Client: What surface of the target does the binder cover?

Consultant: A largely helical, hydrophobic face of a NusA N-terminal domain-containing protein from the Terrabacteria group, with acidic residues in neighbouring loops. Every structure and binding effect here is computed, not measured.

Client: Here are the sequences, with the nanobody numbered sequentially along its chain.

Target: MDIDLSILRMLGREKEIKFEVLVEAIEQALLNAYLKTPGAYDQARAVVDRKTGHVVVWATEFDNDDNAIGEFEDT

Starting nanobody: QVQLQESGGGLVQAGGSLRLSCAASGRIFRELLNAWFRQTPGKEREFVAAIISTLGKILYADSVKGRLTISRGNAKNTVSLQMNVLKPDDTAVYYCAALFLEPFNIGTYWGQGTQVTVSS

Predicted starting complex, target first:
């Protein structure tokens, strides 16, 4: 999934708010949506590529003792 | 399909007021950002105002602060731009734009524009 970031770039030229802050808010909104899907992992983060708008959700895998053993791309 | 439609444009004398509306149709799970831009012939599209729902912030271009107010409209999925103390320099086509969360995407949408003409 690739997001068209053009509106965010146009807004980021305003002195009151930076483009990075706008993108971080979008990443949080995407994460919140991911967490509501069936089969979503509890520990995840959403990353939006600032140049392309490409979206990756990274999920953390745990063993039977709740130890983190790595991250992997989900969805 | 999500679509944006502006309304409320027209001709007004300098010092007057207009209220623009932008209505979204279609399935929207969450409004992330709503904005107004404007454009005059021969110039680039210019930022006017935005509601950034994800941050709880409202922004205005310096040229319109204190005169223009962006707000949520009374109807569902409607954003308004109240325009007061209008100047001839405010003459432009006004476009609404939005960033919406959809089931498996984030959609970017633009309206077709509404003309505002401010006579001196």
């Amino acid at each position: 999934m690739d997001i068209d970031l053009s509106i965010l770039r146009m807004l980021g030229r305003e002195k009151e708010i930076k483009f990075e802050v706008l993108v971080e808010a979008i990443e949080q909104a995407l994460l919140n949506a991911y967490l509501k899907t069936p089969g979503a992992y509890d520990q995840a983060r959403a990353v939006v590529d600032r140049k392309t708008g490409h979206v990756v959700v990274w999920a953390t895998e745990f063993d039977n003792d709740d130890n983190a053993i790595g991250e992997f791309e989900d969805t | 399909q999500v679509q944006l439609q502006e309304s409320g444009g027209g001709l007004v004398q300098a010092g007057g007021s207009l209220r623009l509306s932008c209505a979204a149709s279609g399935r929207i799970f969450r409004e992330l950002l709503n904005a107004w831009f404007r454009q005059t012939p021969g110039k680039e599209r210019e930022f006017v105002a935005a509601i950034i729902s994800t941050l709880g912030k409202i922004l205005y271009a310096d040229s319109v602060k204190g005169r223009l107010t962006i707000s949520r409209g009374n109807a569902k999925n409607t954003v308004s731009l109240q325009m007061n103390v209008l100047k001839p320099d405010d003459t432009a086509v006004y476009y609404c734009a939005a960033l919406f969360l959809e089931p498996f995407n984030i959609g970017t949408y633009w309206g077709q524009g509404t003309q505002v003409t401010v006579s001196s």

The start is our first reference, and any variant that beats the reference replaces it. What is the predicted binding consequence of L32→K/L55→T/L59→D?

Consultant: Decline, a large one, with no reliable pose. In the reference, CDR1's L32 meets target I26, while CDR2's L55 covers I17, V21 and A25, and L59 meets E16 and I17. Polar replacements probably suit these greasy contacts poorly, and aspartate may repel E16.

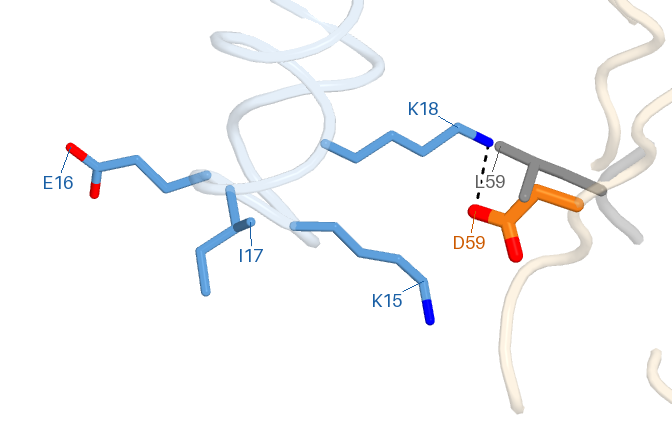
L59→D near target E16 and I17, with the old side chain gray, the new one orange and target residues blue. The close-ups each come from a single predicted structure, whose polar contacts are dashed; the text goes by what most predictions agree on, which may be fewer bonds.

Client: Is L59→N/I106→W/T108→N predicted to be harmful or helpful?

Consultant: Harmful, apparently. N59 loses target E16. In CDR3, I106 rests against target I3 and L30, whereas tryptophan only grazes M1 and L30, perhaps being too bulky. N108 keeps the hydrogen bond to target D4's backbone but loses I7.

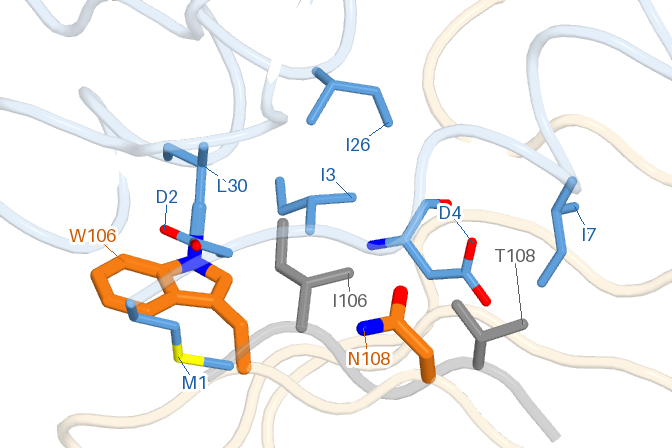
I106→W and T108→N near target I3, D4, I7 and L30.

Client: Tell me whether L33→Q/T54→N/L55→F gains or loses modelled affinity.

Consultant: It loses heavily, and no convincing pose emerges. L33 ordinarily covers target I7 and L11, an unlikely home for a polar amide. The changes at 54 and 55, both facing target A25, may contribute too.

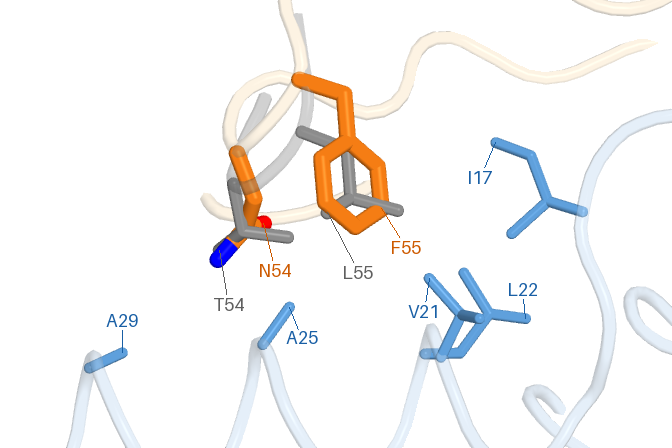
L55→F and T54→N near target I17, V21 and A25.

Client: Is R30→K/L33→G/L99→I/L101→M a predicted gain-of-affinity variant?

Consultant: No, it sharply reduces predicted affinity and leaves the pose uncertain. Glycine removes the side chain covering target I7 and L11, my main suspect. The other changes are conservative, though L99 does contact target L8 and I26.

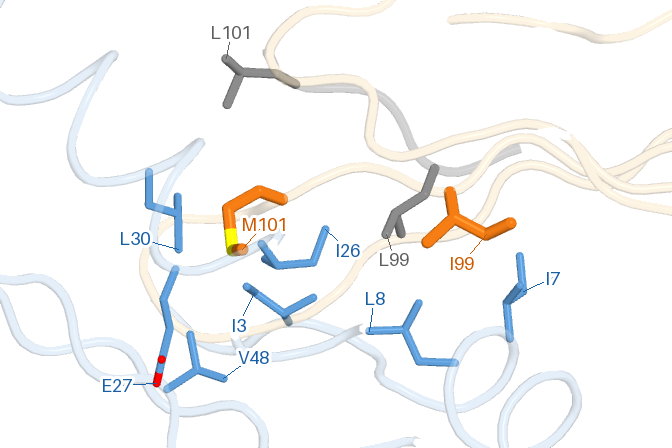
L99→I and L101→M near target L8, I26 and L30, with the variant laid onto the reference's pose.

Client: Sum up the computed effect of L33→M/I52→F/L55→V.

Consultant: Decline. The pose shifts: M33 keeps target I7 but loses L11, F52 moves from I17 and L22 to A25 and I26, and V55 has no stable partner. All remain hydrophobic, so shape seems to matter as well.

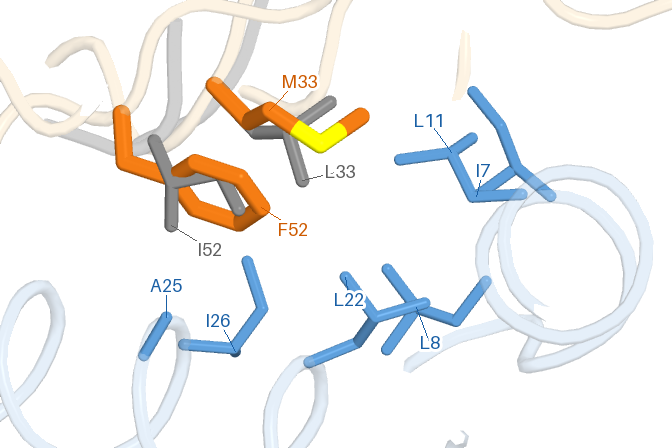
L33→M and I52→F near target L11, L22 and I26, with the old binder laid onto the new pose.

Client: Does L59→F/A98→I/F104→G help or harm in the predictions?

Consultant: It harms, apparently. F59 retains target E16 and I17, and positions 98 and 104 have little contact before or after. The binder's A50 loses target L11 and W110 loses I7, but other framework contacts appear, so the cause is unclear.

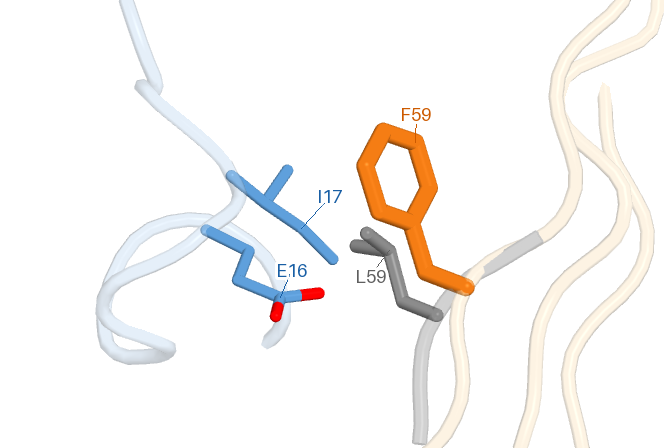
L59→F beside target E16 and I17.

Client: Does L33→I/F104→V/N105→R gain or lose predicted affinity?

Consultant: It gains, and becomes the reference. I33 keeps target L11 while releasing I7, V104 brushes M1, and R105 settles against M1, which asparagine only skims. Arginine's long chain and positive charge may suit this acidic end of the target, but no change is tested alone.

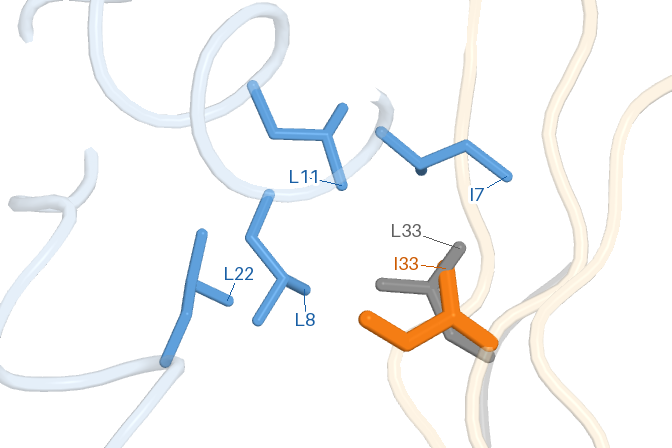
L33→I among target I7, L8, L11 and L22.

Client: Is R105→N/I106→T/T108→H expected to raise affinity?

Consultant: No, predicted affinity falls steeply. Restoring N105 gives up target M1, and T106 keeps I3 but loses L30. H108 still hydrogen-bonds to D4 but leaves I7. Reduced hydrophobic coverage by CDR3 is a plausible cause.

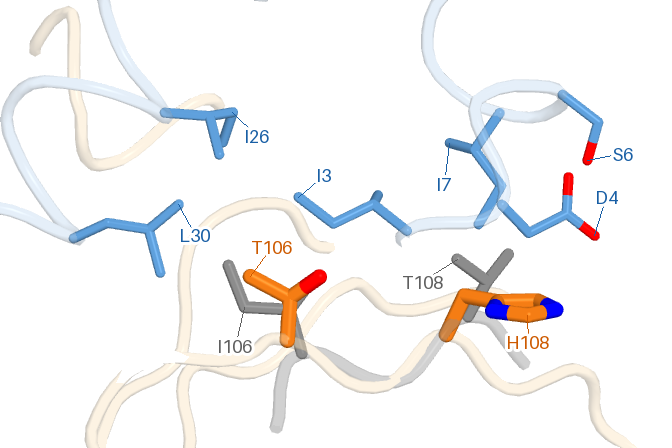
T108→H and I106→T near target I3, D4, I7 and L30.

Client: What is the modelled verdict on L32→G/I33→V/L99→I?

Consultant: Decline, and a severe one. G32 abandons target I26, and the shorter V33 only grazes L11 and its neighbours. I99 trades I26 for I3, I7 and L8. Trimming CDR1 probably costs more than the new contacts repay.

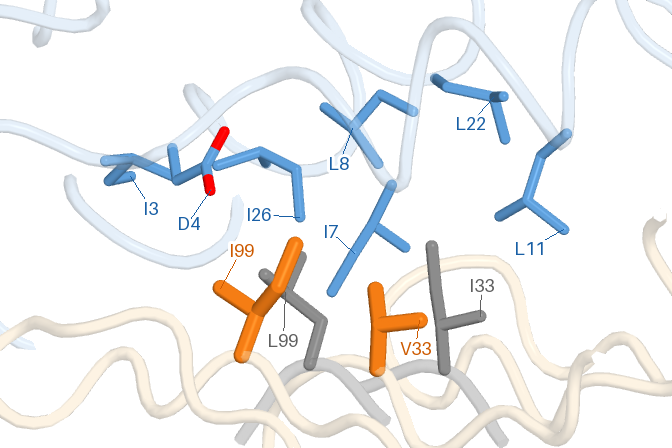
L99→I and I33→V near target I7, L8, L11 and I26.

Client: Is L32→H/I33→V/L59→I/A98→M harmful or helpful to computed binding?

Consultant: Very harmful, apparently. H32 loses target I26, and V33 swaps L11 for I7. I59 keeps leucine's partners, and M98 makes no lasting contact. The binder's D62 also approaches target E16, a possible repulsion.

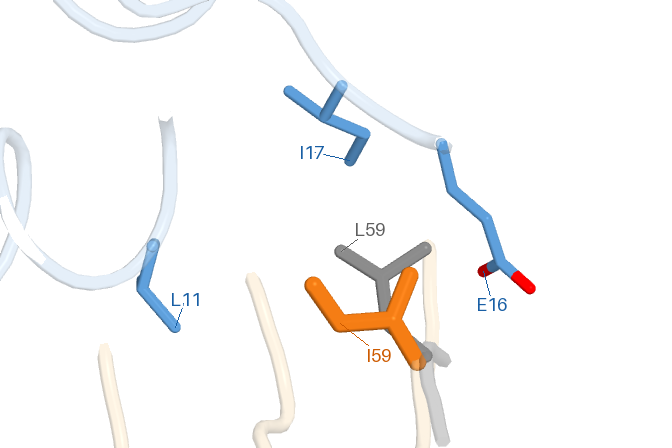
L59→I near target L11, E16 and I17.

Client: Tell me which way predicted affinity moves with R30→K/L99→I/I106→Y.

Consultant: It drops substantially. K30 loses a faint touch on target A29, and I99 exchanges I26 for L8. Y106 keeps L30 but turns from I3 to M1. As with tryptophan, the ring may fit poorly there.

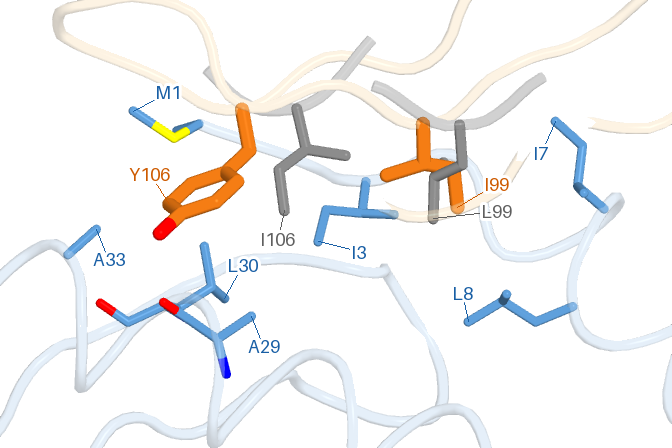
I106→Y and L99→I near target M1, I3, L8 and L30.

Client: Is T54→Y/V104→I/R105→K a predicted gain?

Consultant: No, modelled affinity decreases. Y54 sits more firmly on target A25 and A29, I104 brushes L30, A33 and T37, and K105 retains M1. The binder's L32 loses I26, but I106 picks it up, so the contacts offer no clear explanation.

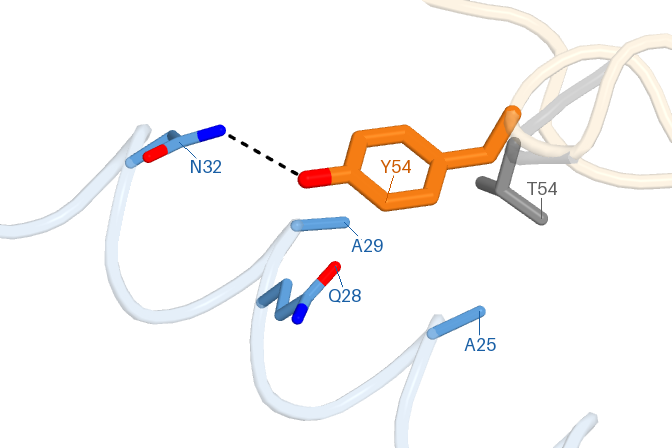
T54→Y beside target A25 and A29.

Client: Describe the predicted consequence of L32→A/I33→W/A50→W/I52→V.

Consultant: Decline, by a wide margin. W50 reaches target L8, L11 and L22, and W33 moves from L11 to L22, A25 and I26. But the pose shifts, A32 and V52 disengage, and R105 leaves target M1. The large rings may displace the binder.

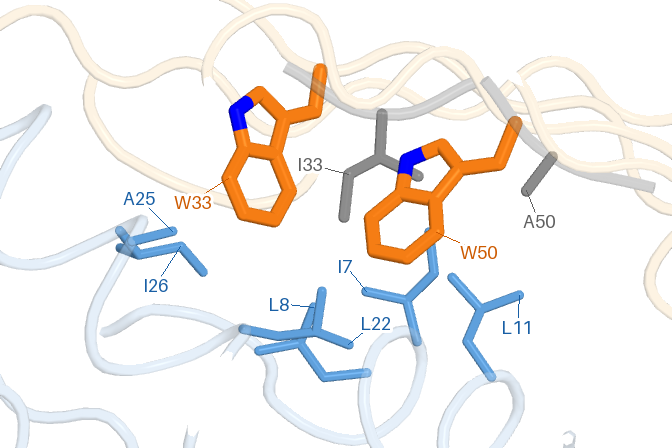
I33→W and A50→W near target L8, L11, L22 and I26.

Client: Would the predictions call I106→V/T108→S/Y109→V harmful or helpful?

Consultant: Helpful, apparently, so this is the new reference. V106 keeps target I3 and L30 and adds I26. S108 preserves the bond to D4's backbone and meets I3 instead of I7, while V109, like tyrosine, skims I7. Framework W110 gains a hydrogen bond to D4. Smaller side chains may let CDR3 seat better.

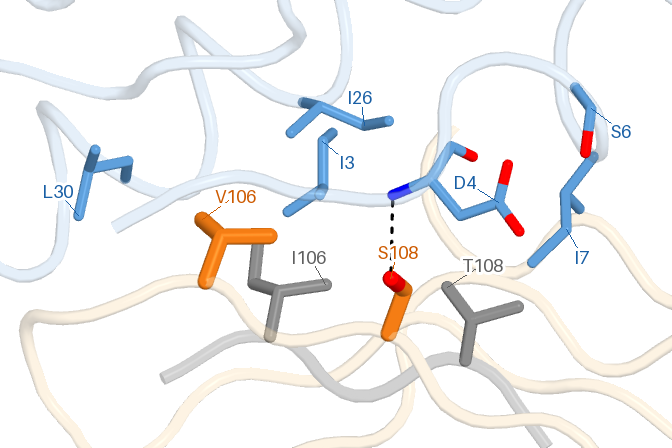
I106→V and T108→S near target I3, D4, I26 and L30.

Client: Does I52→M/L55→I/G107→L gain or lose computed affinity?

Consultant: It loses. M52 leaves target L22 for I17, and I55 keeps I17 but gives up V21 and A25. L107 reaches M1, where glycine only brushes I3. CDR2's weaker hold on the target helix may be responsible.

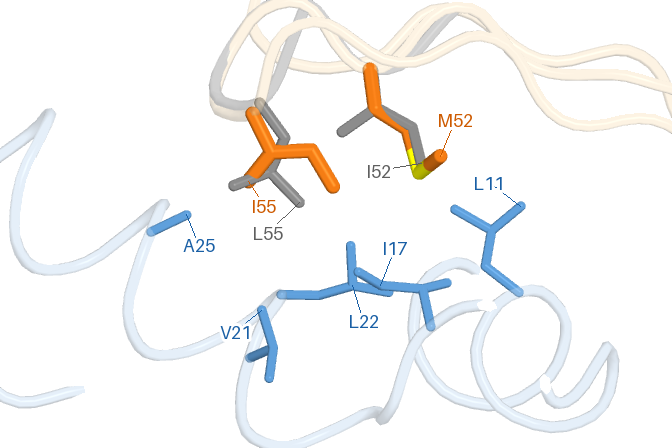
L55→I and I52→M near target I17, V21, L22 and A25.

Client: Is T54→V/L99→I/F100→L/P103→G a gain-of-affinity variant in the predictions?

Consultant: Yes, predicted affinity improves, and it becomes the reference. V54 replaces a hydroxyl with a methyl and firms up contact with target A25, which may help. I99 keeps target I7, L8 and I26, so its earlier setbacks may reflect the accompanying changes. Position 100 stays off the interface, and 103 still grazes target A33. V106 loses I26 and L30, so contacts explain the gain only partly.

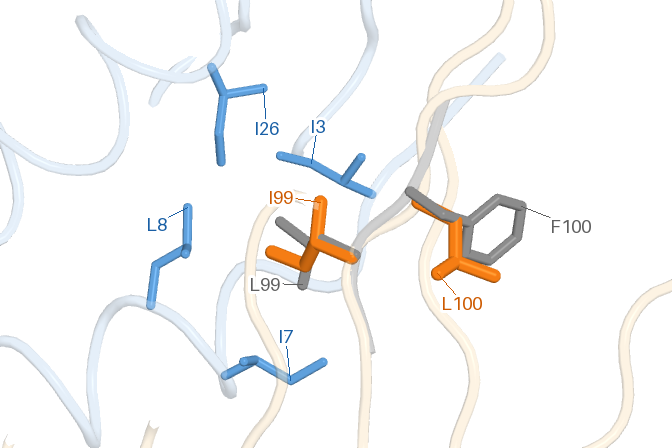
L99→I and F100→L near target I3, I7, L8 and I26.

Client: Which design is best overall?

Consultant: That one, with a confident modelled interface and far better predicted binding than the start. It carries L33→I/T54→V/L99→I/F100→L/P103→G/F104→V/N105→R/I106→V/T108→S/Y109→V.

Final nanobody: QVQLQESGGGLVQAGGSLRLSCAASGRIFRELINAWFRQTPGKEREFVAAIISVLGKILYADSVKGRLTISRGNAKNTVSLQMNVLKPDDTAVYYCAAILLEGVRVGSVWGQGTQVTVSS

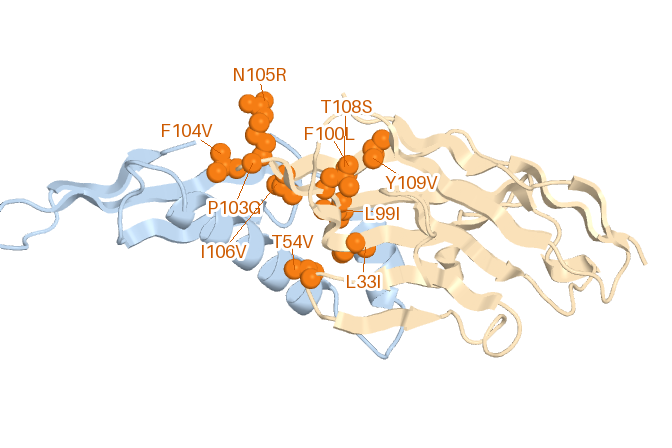
The final complex, with the target pale blue, the binder pale orange and side chains differing from the start as orange spheres.

Client: So what does this target want from a binder?

Consultant: The predictions favor moderately sized aliphatic side chains over its helices: L32 on target I26 and A29, I33 on L11, I52 on L22, V54 and L55 on A25, and I99 on I7, L8 and I26. Framework F37, F47 and W110 cover target I7, M10 and L11. By target E16, they favor keeping L59 and the salt bridge from K65. At the target's N-terminus, they favor R105 against M1, a compact hydrophobe at 106 against I3, and a small hydroxyl-bearing residue at 108 bonding to D4's backbone.

Because the changes come in groups, these preferences are inferences. The predictions argue against polar or tiny residues at 32 and 33, aromatic rings at 33, 50, 52 and 106, negative charge near target E16, and even conservative replacements of I52 or L55.